The target is glycerophosphoryl diester phosphodiesterase from Enterobacteriaceae.

Target sequence: MSNWPYPHVVAHRGGGKLAPENTLAAIDVGARYGHTMIEFDAKLSKDGEIFLLHDDNLERTSNGWGVAGELPWRDLLKVDAGSWYSGEFKGEPLPLLAEVADRCRQHGMMANIEIKPTTAPGR

Starting antibody Fv, each chain numbered sequentially: VH: QVQLVQSGAEVKKPGASVKVSCKASGYTISSHKLNWVRQAPGQGLEWMGWILKSNDIENYAQKVQGRVTMTADTSTSTAYMDLRSLRSDDTAVYYCAREAKDEGGDKDGVVDVWGQGTTVTVSS VL: DIVMTQTPLSLSVTPGQPASISCKSSQSLLSKNGDSMLYWYLQKPGQPPQLLIYEASNRFSGVPDRFSGSGSGTDFTLKISRVEAEDVGIYYCMQQLHVRYTFGQGTKVEIK

A model of the two together, with the target as the first chain:
Amino acid sequence: MSNWPYPHVVAHRGGGKLAPENTLAAIDVGARYGHTMIEFDAKLSKDGEIFLLHDDNLERTSNGWGVAGELPWRDLLKVDAGSWYSGEFKGEPLPLLAEVADRCRQHGMMANIEIKPTTAPGR
Amino acid sequence: QVQLVQSGAEVKKPGASVKVSCKASGYTISSHKLNWVRQAPGQGLEWMGWILKSNDIENYAQKVQGRVTMTADTSTSTAYMDLRSLRSDDTAVYYCAREAKDEGGDKDGVVDVWGQGTTVTVSS
Amino acid sequence: DIVMTQTPLSLSVTPGQPASISCKSSQSLLSKNGDSMLYWYLQKPGQPPQLLIYEASNRFSGVPDRFSGSGSGTDFTLKISRVEAEDVGIYYCMQQLHVRYTFGQGTKVEIK
Repeated sequence: MSNWPYPHVVAHRGGGKLAPENTLAAIDVGARYGHTMIEFDAKLSKDGEIFLLHDDNLERTSNGWGVAGELPWRDLLKVDAGSWYSGEFKGEPLPLLAEVADRCRQHGMMANIEIKPTTAPGR
Repeated sequence: QVQLVQSGAEVKKPGASVKVSCKASGYTISSHKLNWVRQAPGQGLEWMGWILKSNDIENYAQKVQGRVTMTADTSTSTAYMDLRSLRSDDTAVYYCAREAKDEGGDKDGVVDVWGQGTTVTVSS
Repeated sequence: DIVMTQTPLSLSVTPGQPASISCKSSQSLLSKNGDSMLYWYLQKPGQPPQLLIYEASNRFSGVPDRFSGSGSGTDFTLKISRVEAEDVGIYYCMQQLHVRYTFGQGTKVEIK
């Protein structure tokens, strides 16, 4: 018999307005609130690493600047994706898709991944 | 030169509403958190809330939750704090104050620039 | 909400003497990366507040080096090494860890 039949609750961008969007922290918060499915936005870095971010640019949801798809992962991994939301999350990184998958598996959650362009609109 | 210039003093009766404006210059108002802080006569500072327009998020102090709305108009570079169902204990000086957002992130989040304050008096 | 408690609430100081203000939080102010999200402000008579110290120990631009902050987690201290007449006013600590910020009660500093 399956261990845990859950109601399906989907958290937009990993946590709605309870945590910084598109982060591992949002997964953990979502799990505490009983979310069983989470939606994320995935992009490619310049050098092909798959990470989470909604906008083309870093500014709205991080302390970074510029078009994320034009940066290599070594620069993107230094970005703080949490402090814009609150001080509690200062130092929260942009997560790799693999890290997101592992964290969702640890919580028994399903993920819906939306693929976002990594270049400027008008591609 | 970042500046926040607030609207003038207001006198209101209990039960009315007040809307204080805060006009920003020298930066893009929508990309920075803007706080509202009040101070009753002879009392300490009381945080009321902040708005982050670019992310469509507001957070309000529990004491004023349900009575306050914070908005911003990017086209006029002006923020507003609307406080409804006024009581005599809402008599205070109301400040707007922005949070820094620096390239490189060294001082991100510090509340660095304050408006001059707006006196709101609520009396019967 | 996080409660911020300042002591003393009032302080009378002879010019040129040191002053020390304590701020304690009801829970840890440590961020995910270990920074203390604690801020100190001075409100001079008739003026809006002005920032002195950010993240517990960093002096803001233009703040004289006689002001220093220390502490981590729940216990914080603001020190003024030599109080001057222009330092008169009310000092507040504030936390920015939680989405809802809170101030301490304030400490009034006067010259004897």

All structures and binding effects described here are predicted by computation, and none has been measured.

## Mutant 1

Q: Heavy N55 packs against target R60 and W84 and hydrogen-bonds to the R60 backbone, while light H98 grazes target S86. What do heavy N55E and light H98N do?

A: Predicted binding is reduced. E55 forms a salt bridge with R60 but loses the backbone bond and sits near target E21, whose like charge may offset the gain. N98 still only grazes S86.

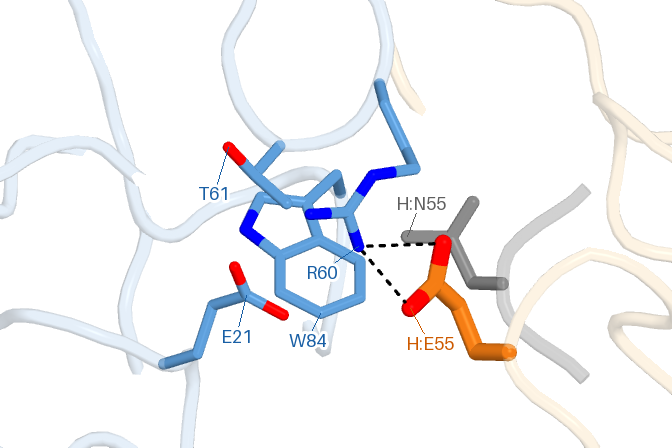
Heavy N55E near target E21, R60 and W84, with the old side chain gray, the new one orange and target residues blue. These views use one predicted model apiece and draw its polar contacts as dashes; a bond that most other predictions lack is treated as absent in the text.

## Mutant 2

Q: Heavy K33 hydrogen-bonds to the backbone of target W84 and Y85. What if heavy K33Y joins heavy N55G, at the R60 contact?

A: Predicted binding is greatly reduced, and the complex cannot be modelled reliably. Tyrosine probably cannot reproduce lysine's bonds, and glycine has no side chain to pack; either could be responsible.

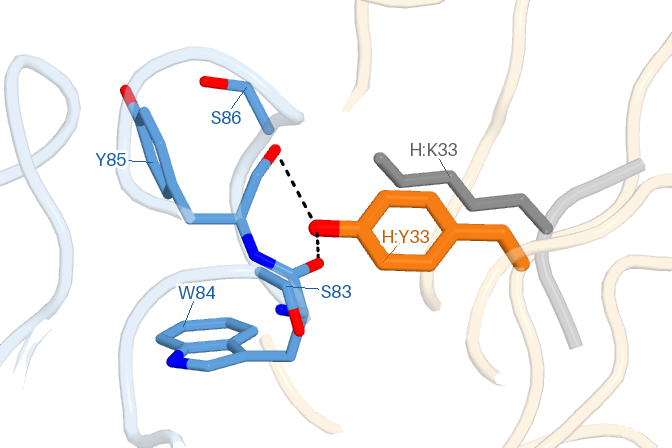
Heavy K33Y beside target W84 and Y85.

## Mutant 3

Q: Heavy I57 makes no lasting contact, and light M37 lies against target G87 and K90. How do heavy I57T and light M37L fare?

A: They reduce predicted binding. T57 remains unengaged, and L37 keeps G87 but loses K90, perhaps because branched leucine lacks methionine's reach.

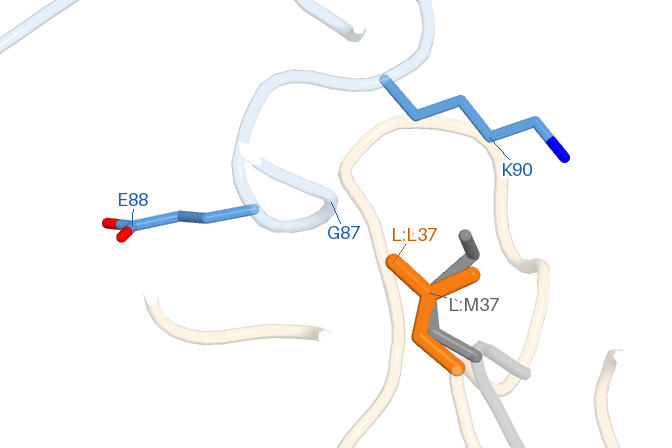
Light M37L near target G87 and K90.

## Mutant 4

Q: Light L97 packs against target E88 and makes backbone hydrogen bonds with G87 and E88. What follows from light L97Q plus I57L at the unengaged heavy position?

A: Predicted binding is improved, and this mutant becomes the baseline. Heavy L57 packs against target K17 and Y85, while light Q97 keeps the old contacts and adds a bond from its backbone to target S86. Light S31 now touches target E88 and K90, and light K32 bonds to the K90 backbone. A closer fit is the likely reason, though neither mutation can be credited alone.

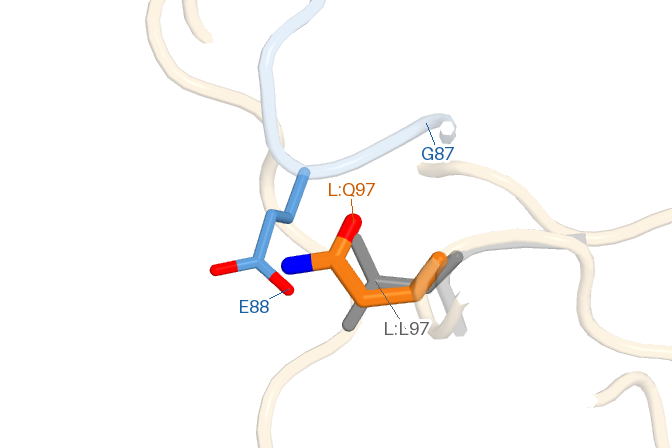
Light L97Q beside target G87 and E88.

## Mutant 5

Q: Light E55 forms a salt bridge with target K90. What happens when light E55S accompanies heavy K33M, at the bonds to target W84 and Y85?

A: Predicted binding is sharply reduced, with no dependable docked structure. Methionine lacks lysine's hydrogen-bond donor and serine lacks the charge, so two polar anchors probably go at once.

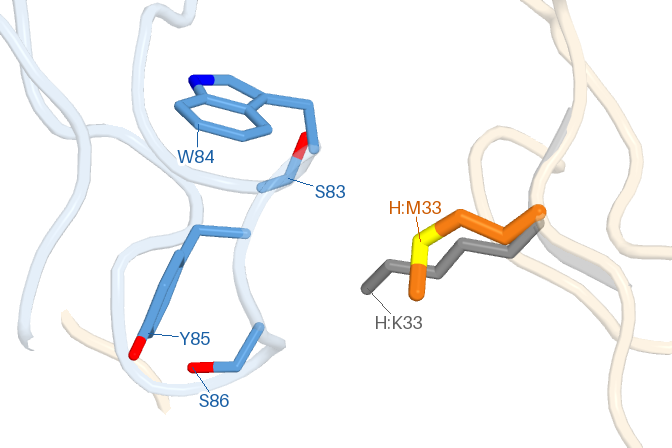
Heavy K33M laid onto the baseline pose, near target W84 and Y85.

## Mutant 6

Q: Heavy W50 brushes target Y85, and light S31 rests against target E88 and K90. What about heavy W50P with light S31L?

A: This pair greatly reduces predicted binding and leaves the binding mode uncertain. Proline may distort the strand leading into CDR-H2, or leucine may crowd the target.

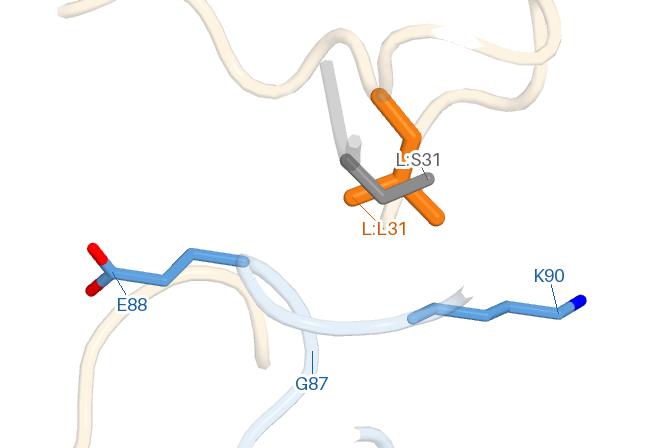
Light S31L laid onto the baseline pose, near target E88 and K90.

## Mutant 7

Q: Heavy L57 packs against target K17 and Y85, and light S31 against E88 and K90. What do heavy L57Y and light S31R bring?

A: A large reduction in predicted binding, without a trustworthy complex. Both side chains may be too big, and arginine could also repel K90.

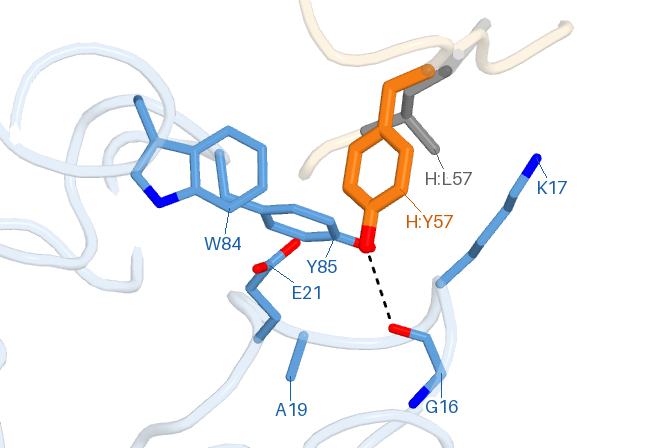
Heavy L57Y near target K17, W84 and Y85.

## Mutant 8

Q: Light S31 touches target E88 and K90, while light Q97 bonds through its backbone to S86, G87 and E88. How do light S31A and Q97F compare?

A: Predicted binding is essentially unchanged, and the baseline stays. A31 touches only K90, and light K32 loses its bond to the K90 backbone. F97 retains the backbone bonds and E88 packing, suggesting that position 97 works largely through its main chain.

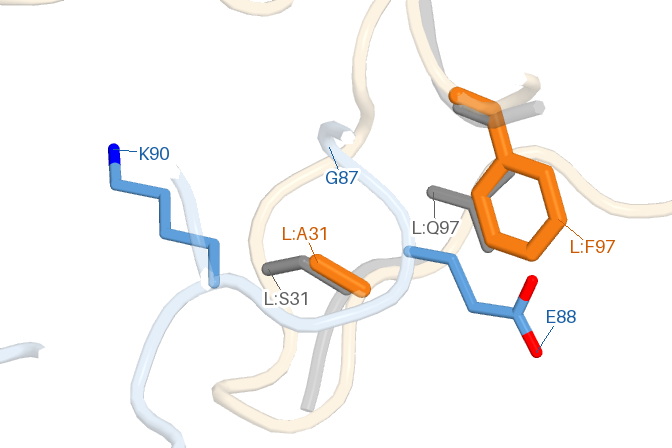
Light Q97F and S31A near target G87, E88 and K90.

## Mutant 9

Q: Heavy K33 bonds to target W84 and Y85, and light E55 pairs with target K90. Where do heavy K33E and light E55M lead?

A: To greatly reduced predicted binding and no credible placement. Glutamate cannot donate hydrogen bonds to backbone carbonyls, and methionine cannot form a salt bridge, so both may contribute.

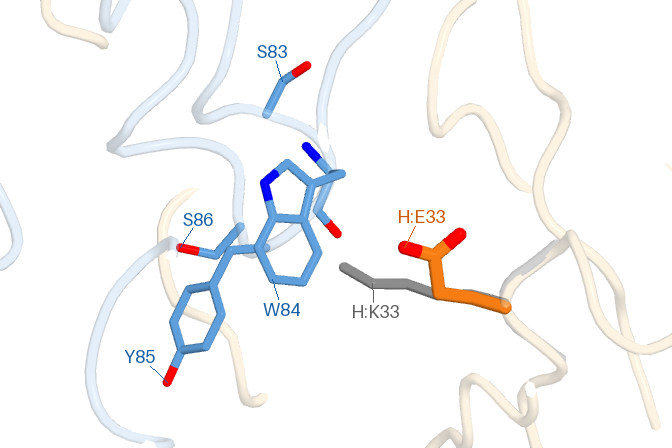
Heavy K33E laid onto the baseline pose, near target W84 and Y85.

## Mutant 10

Q: Light D35 forms a salt bridge with target K90, which light S31 also touches. What comes of light S31R and D35Y?

A: Predicted binding is much reduced, and no reliable complex emerges. Removing an acid while adding positive charge and bulk probably makes a poor home for K90.

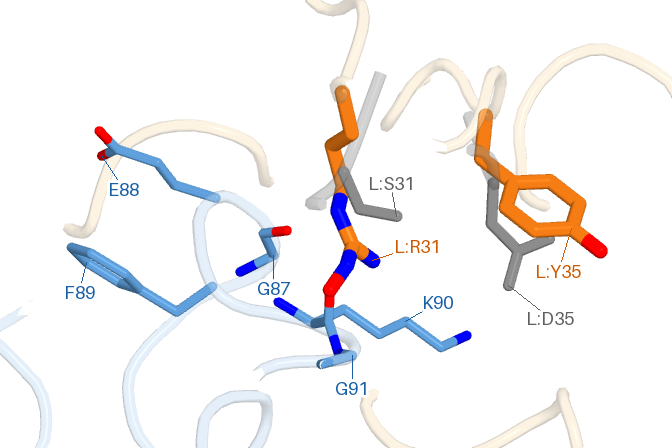
Light S31R and D35Y around target E88 and K90.

## Mutant 11

Q: Heavy S54 only skims target R60, as heavy D108 does target N63. What is the effect of heavy S54D and D108V?

A: Predicted binding is improved, making this the new baseline. D54 still skims R60, V108 has no lasting contact, and light S31 leaves target E88. Heavy D102, however, now packs against target N63 and hydrogen-bonds to S83, despite nearby acidic D80. The benefit may be indirect, through a shift in CDR-H3, or may reflect attraction between D54 and R60.

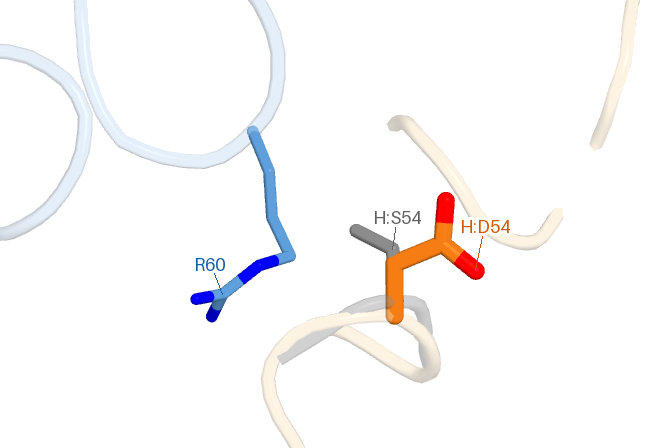
Heavy S54D near target R60.

## Mutant 12

Q: Heavy D54 lies at the fringe of target R60, and light D35 pairs with target K90. What do heavy D54G and light D35F change?

A: They reduce predicted binding steeply. G54 stays peripheral, and F35 packs against K90 without a salt bridge. Light S31 and K32 also lose contacts with K90, and heavy D102 its bond to target S83. Packing seems a poor substitute for charge here, though D54G may share the cost.

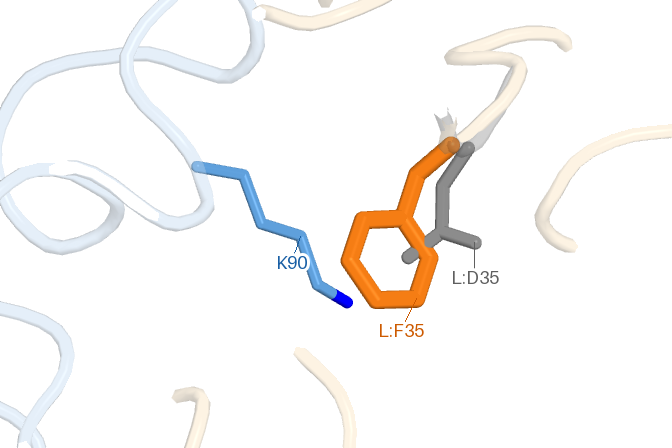
Light D35F beside target K90.

## Mutant 13

Q: Heavy D54 grazes target R60, while heavy N55 bonds to its backbone and packs against R60 and W84. How about heavy D54S, restoring serine, with N55H?

A: Predicted binding is markedly reduced. Yet H55 keeps asparagine's contacts, S54 still grazes R60, and the light chain gains a little packing. The contacts do not explain this result.

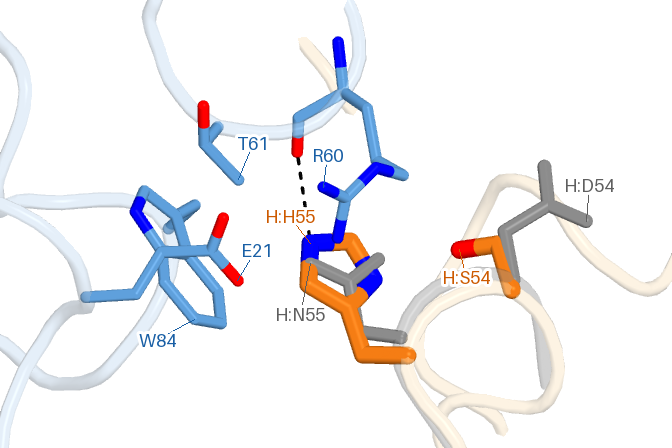
Heavy N55H and D54S near target R60 and W84.

## Mutant 14

Q: Light S31 packs against target K90, and light E55 pairs with its charge. What results from light S31Q and E55D?

A: Greatly reduced predicted binding. D55 keeps the salt bridge and Q31 adds a bond to the target G87 backbone, but light K32 loses its backbone bonds to E88 and K90 and its packing against E92. The longer glutamine may displace its neighbour, though the shorter acid could matter too.

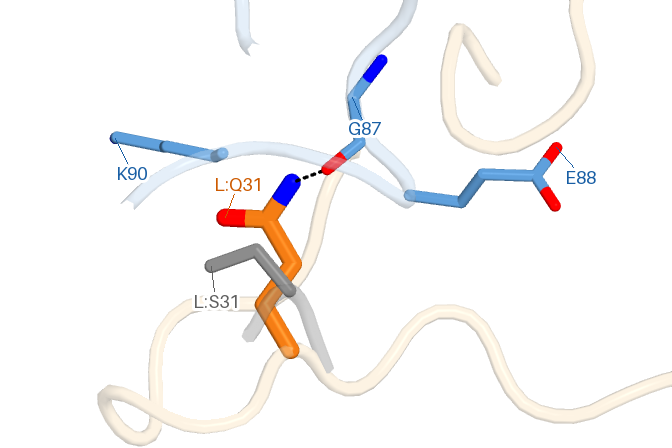
Light S31Q near target G87, E88 and K90.

## Mutant 15

Q: Light K32 makes backbone bonds with target E88 and K90, packs against G91 and E92, and forms a salt bridge with E92. Heavy G104 brushes target N63. What do light K32S and heavy G104D do?

A: Here predicted binding is strongly reduced. S32 bonds to E88 and touches F89 but gives up K90, G91 and E92. D104 finds no steady partner, and heavy D102 trades its bond to target S83 for one to N63. Losing lysine's reach and charge is a plausible cause.

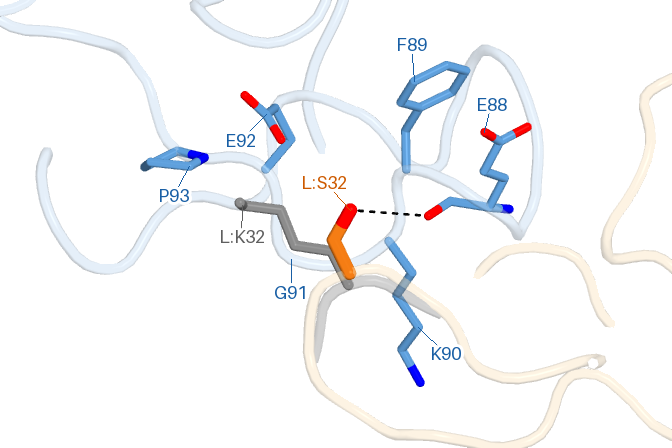
Light K32S along target E88, F89, K90, G91 and E92.

## Mutant 16

Q: Heavy D54 skims target R60, and heavy N55 bonds to that residue's backbone. What happens with heavy D54R and N55D?

A: Predicted binding is reduced by a wide margin. R54 packs against the like-charged R60. D55, as glutamate did, swaps the backbone bond for a salt bridge and lies near target E21. Despite some new contacts elsewhere, heavy D102 and light Q97 lose hydrogen bonds. Charge repulsion at either mutation may contribute.

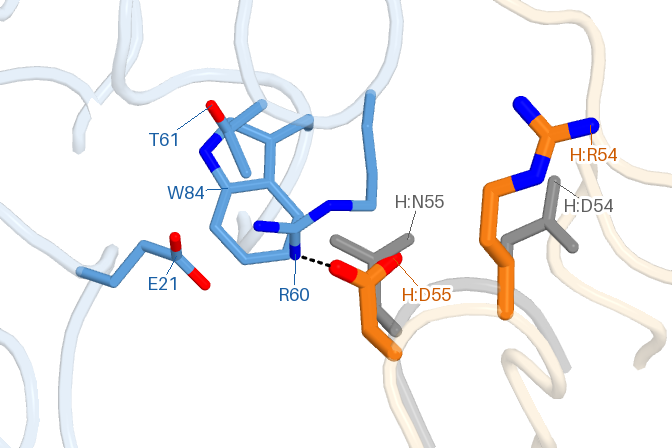
Heavy N55D and D54R near target E21, R60 and W84.

## What the target wants

The best design by prediction is mutant 11, carrying heavy S54D, I57L and D108V and light L97Q: VH: QVQLVQSGAEVKKPGASVKVSCKASGYTISSHKLNWVRQAPGQGLEWMGWILKDNDLENYAQKVQGRVTMTADTSTSTAYMDLRSLRSDDTAVYYCAREAKDEGGDKVGVVDVWGQGTTVTVSS VL: DIVMTQTPLSLSVTPGQPASISCKSSQSLLSKNGDSMLYWYLQKPGQPPQLLIYEASNRFSGVPDRFSGSGSGTDFTLKISRVEAEDVGIYYCMQQQHVRYTFGQGTKVEIK

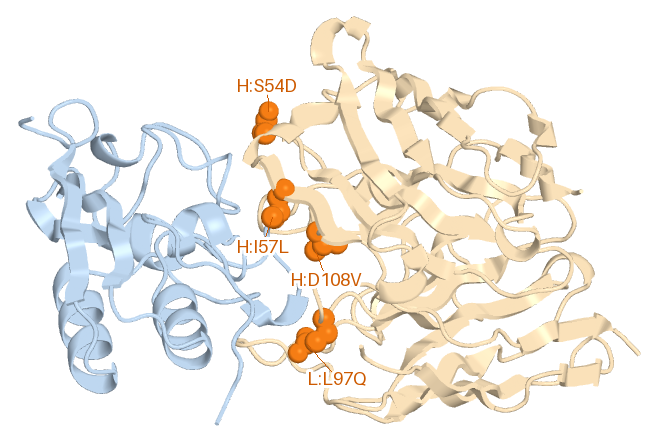
The final complex, with the target pale blue, the binder pale orange and side chains that differ from the start as orange spheres.

Because mutations came in pairs, single-position preferences are inferences. In the light chain, the predictions favor acidic D35 and E55 and flexible M37 around target K90, lysine at 32 for target E92, and a small residue at 31. Light 96 and 97 hold the target's G87 region through backbone bonds, and 97 appears to accept varied side chains.

In the heavy chain, they favor lysine at 33 for the target W84 and Y85 backbone, neutral asparagine at 55 by R60, and leucine at 57 against K17, W84 and Y85. They also favor keeping D54 with V108, a pairing that comes with D102 bonding to target S83.

The changes to avoid are bulk at light 31, lost charges around target K90 and E92, an acid at heavy 55 near target E21, and replacement of heavy K33.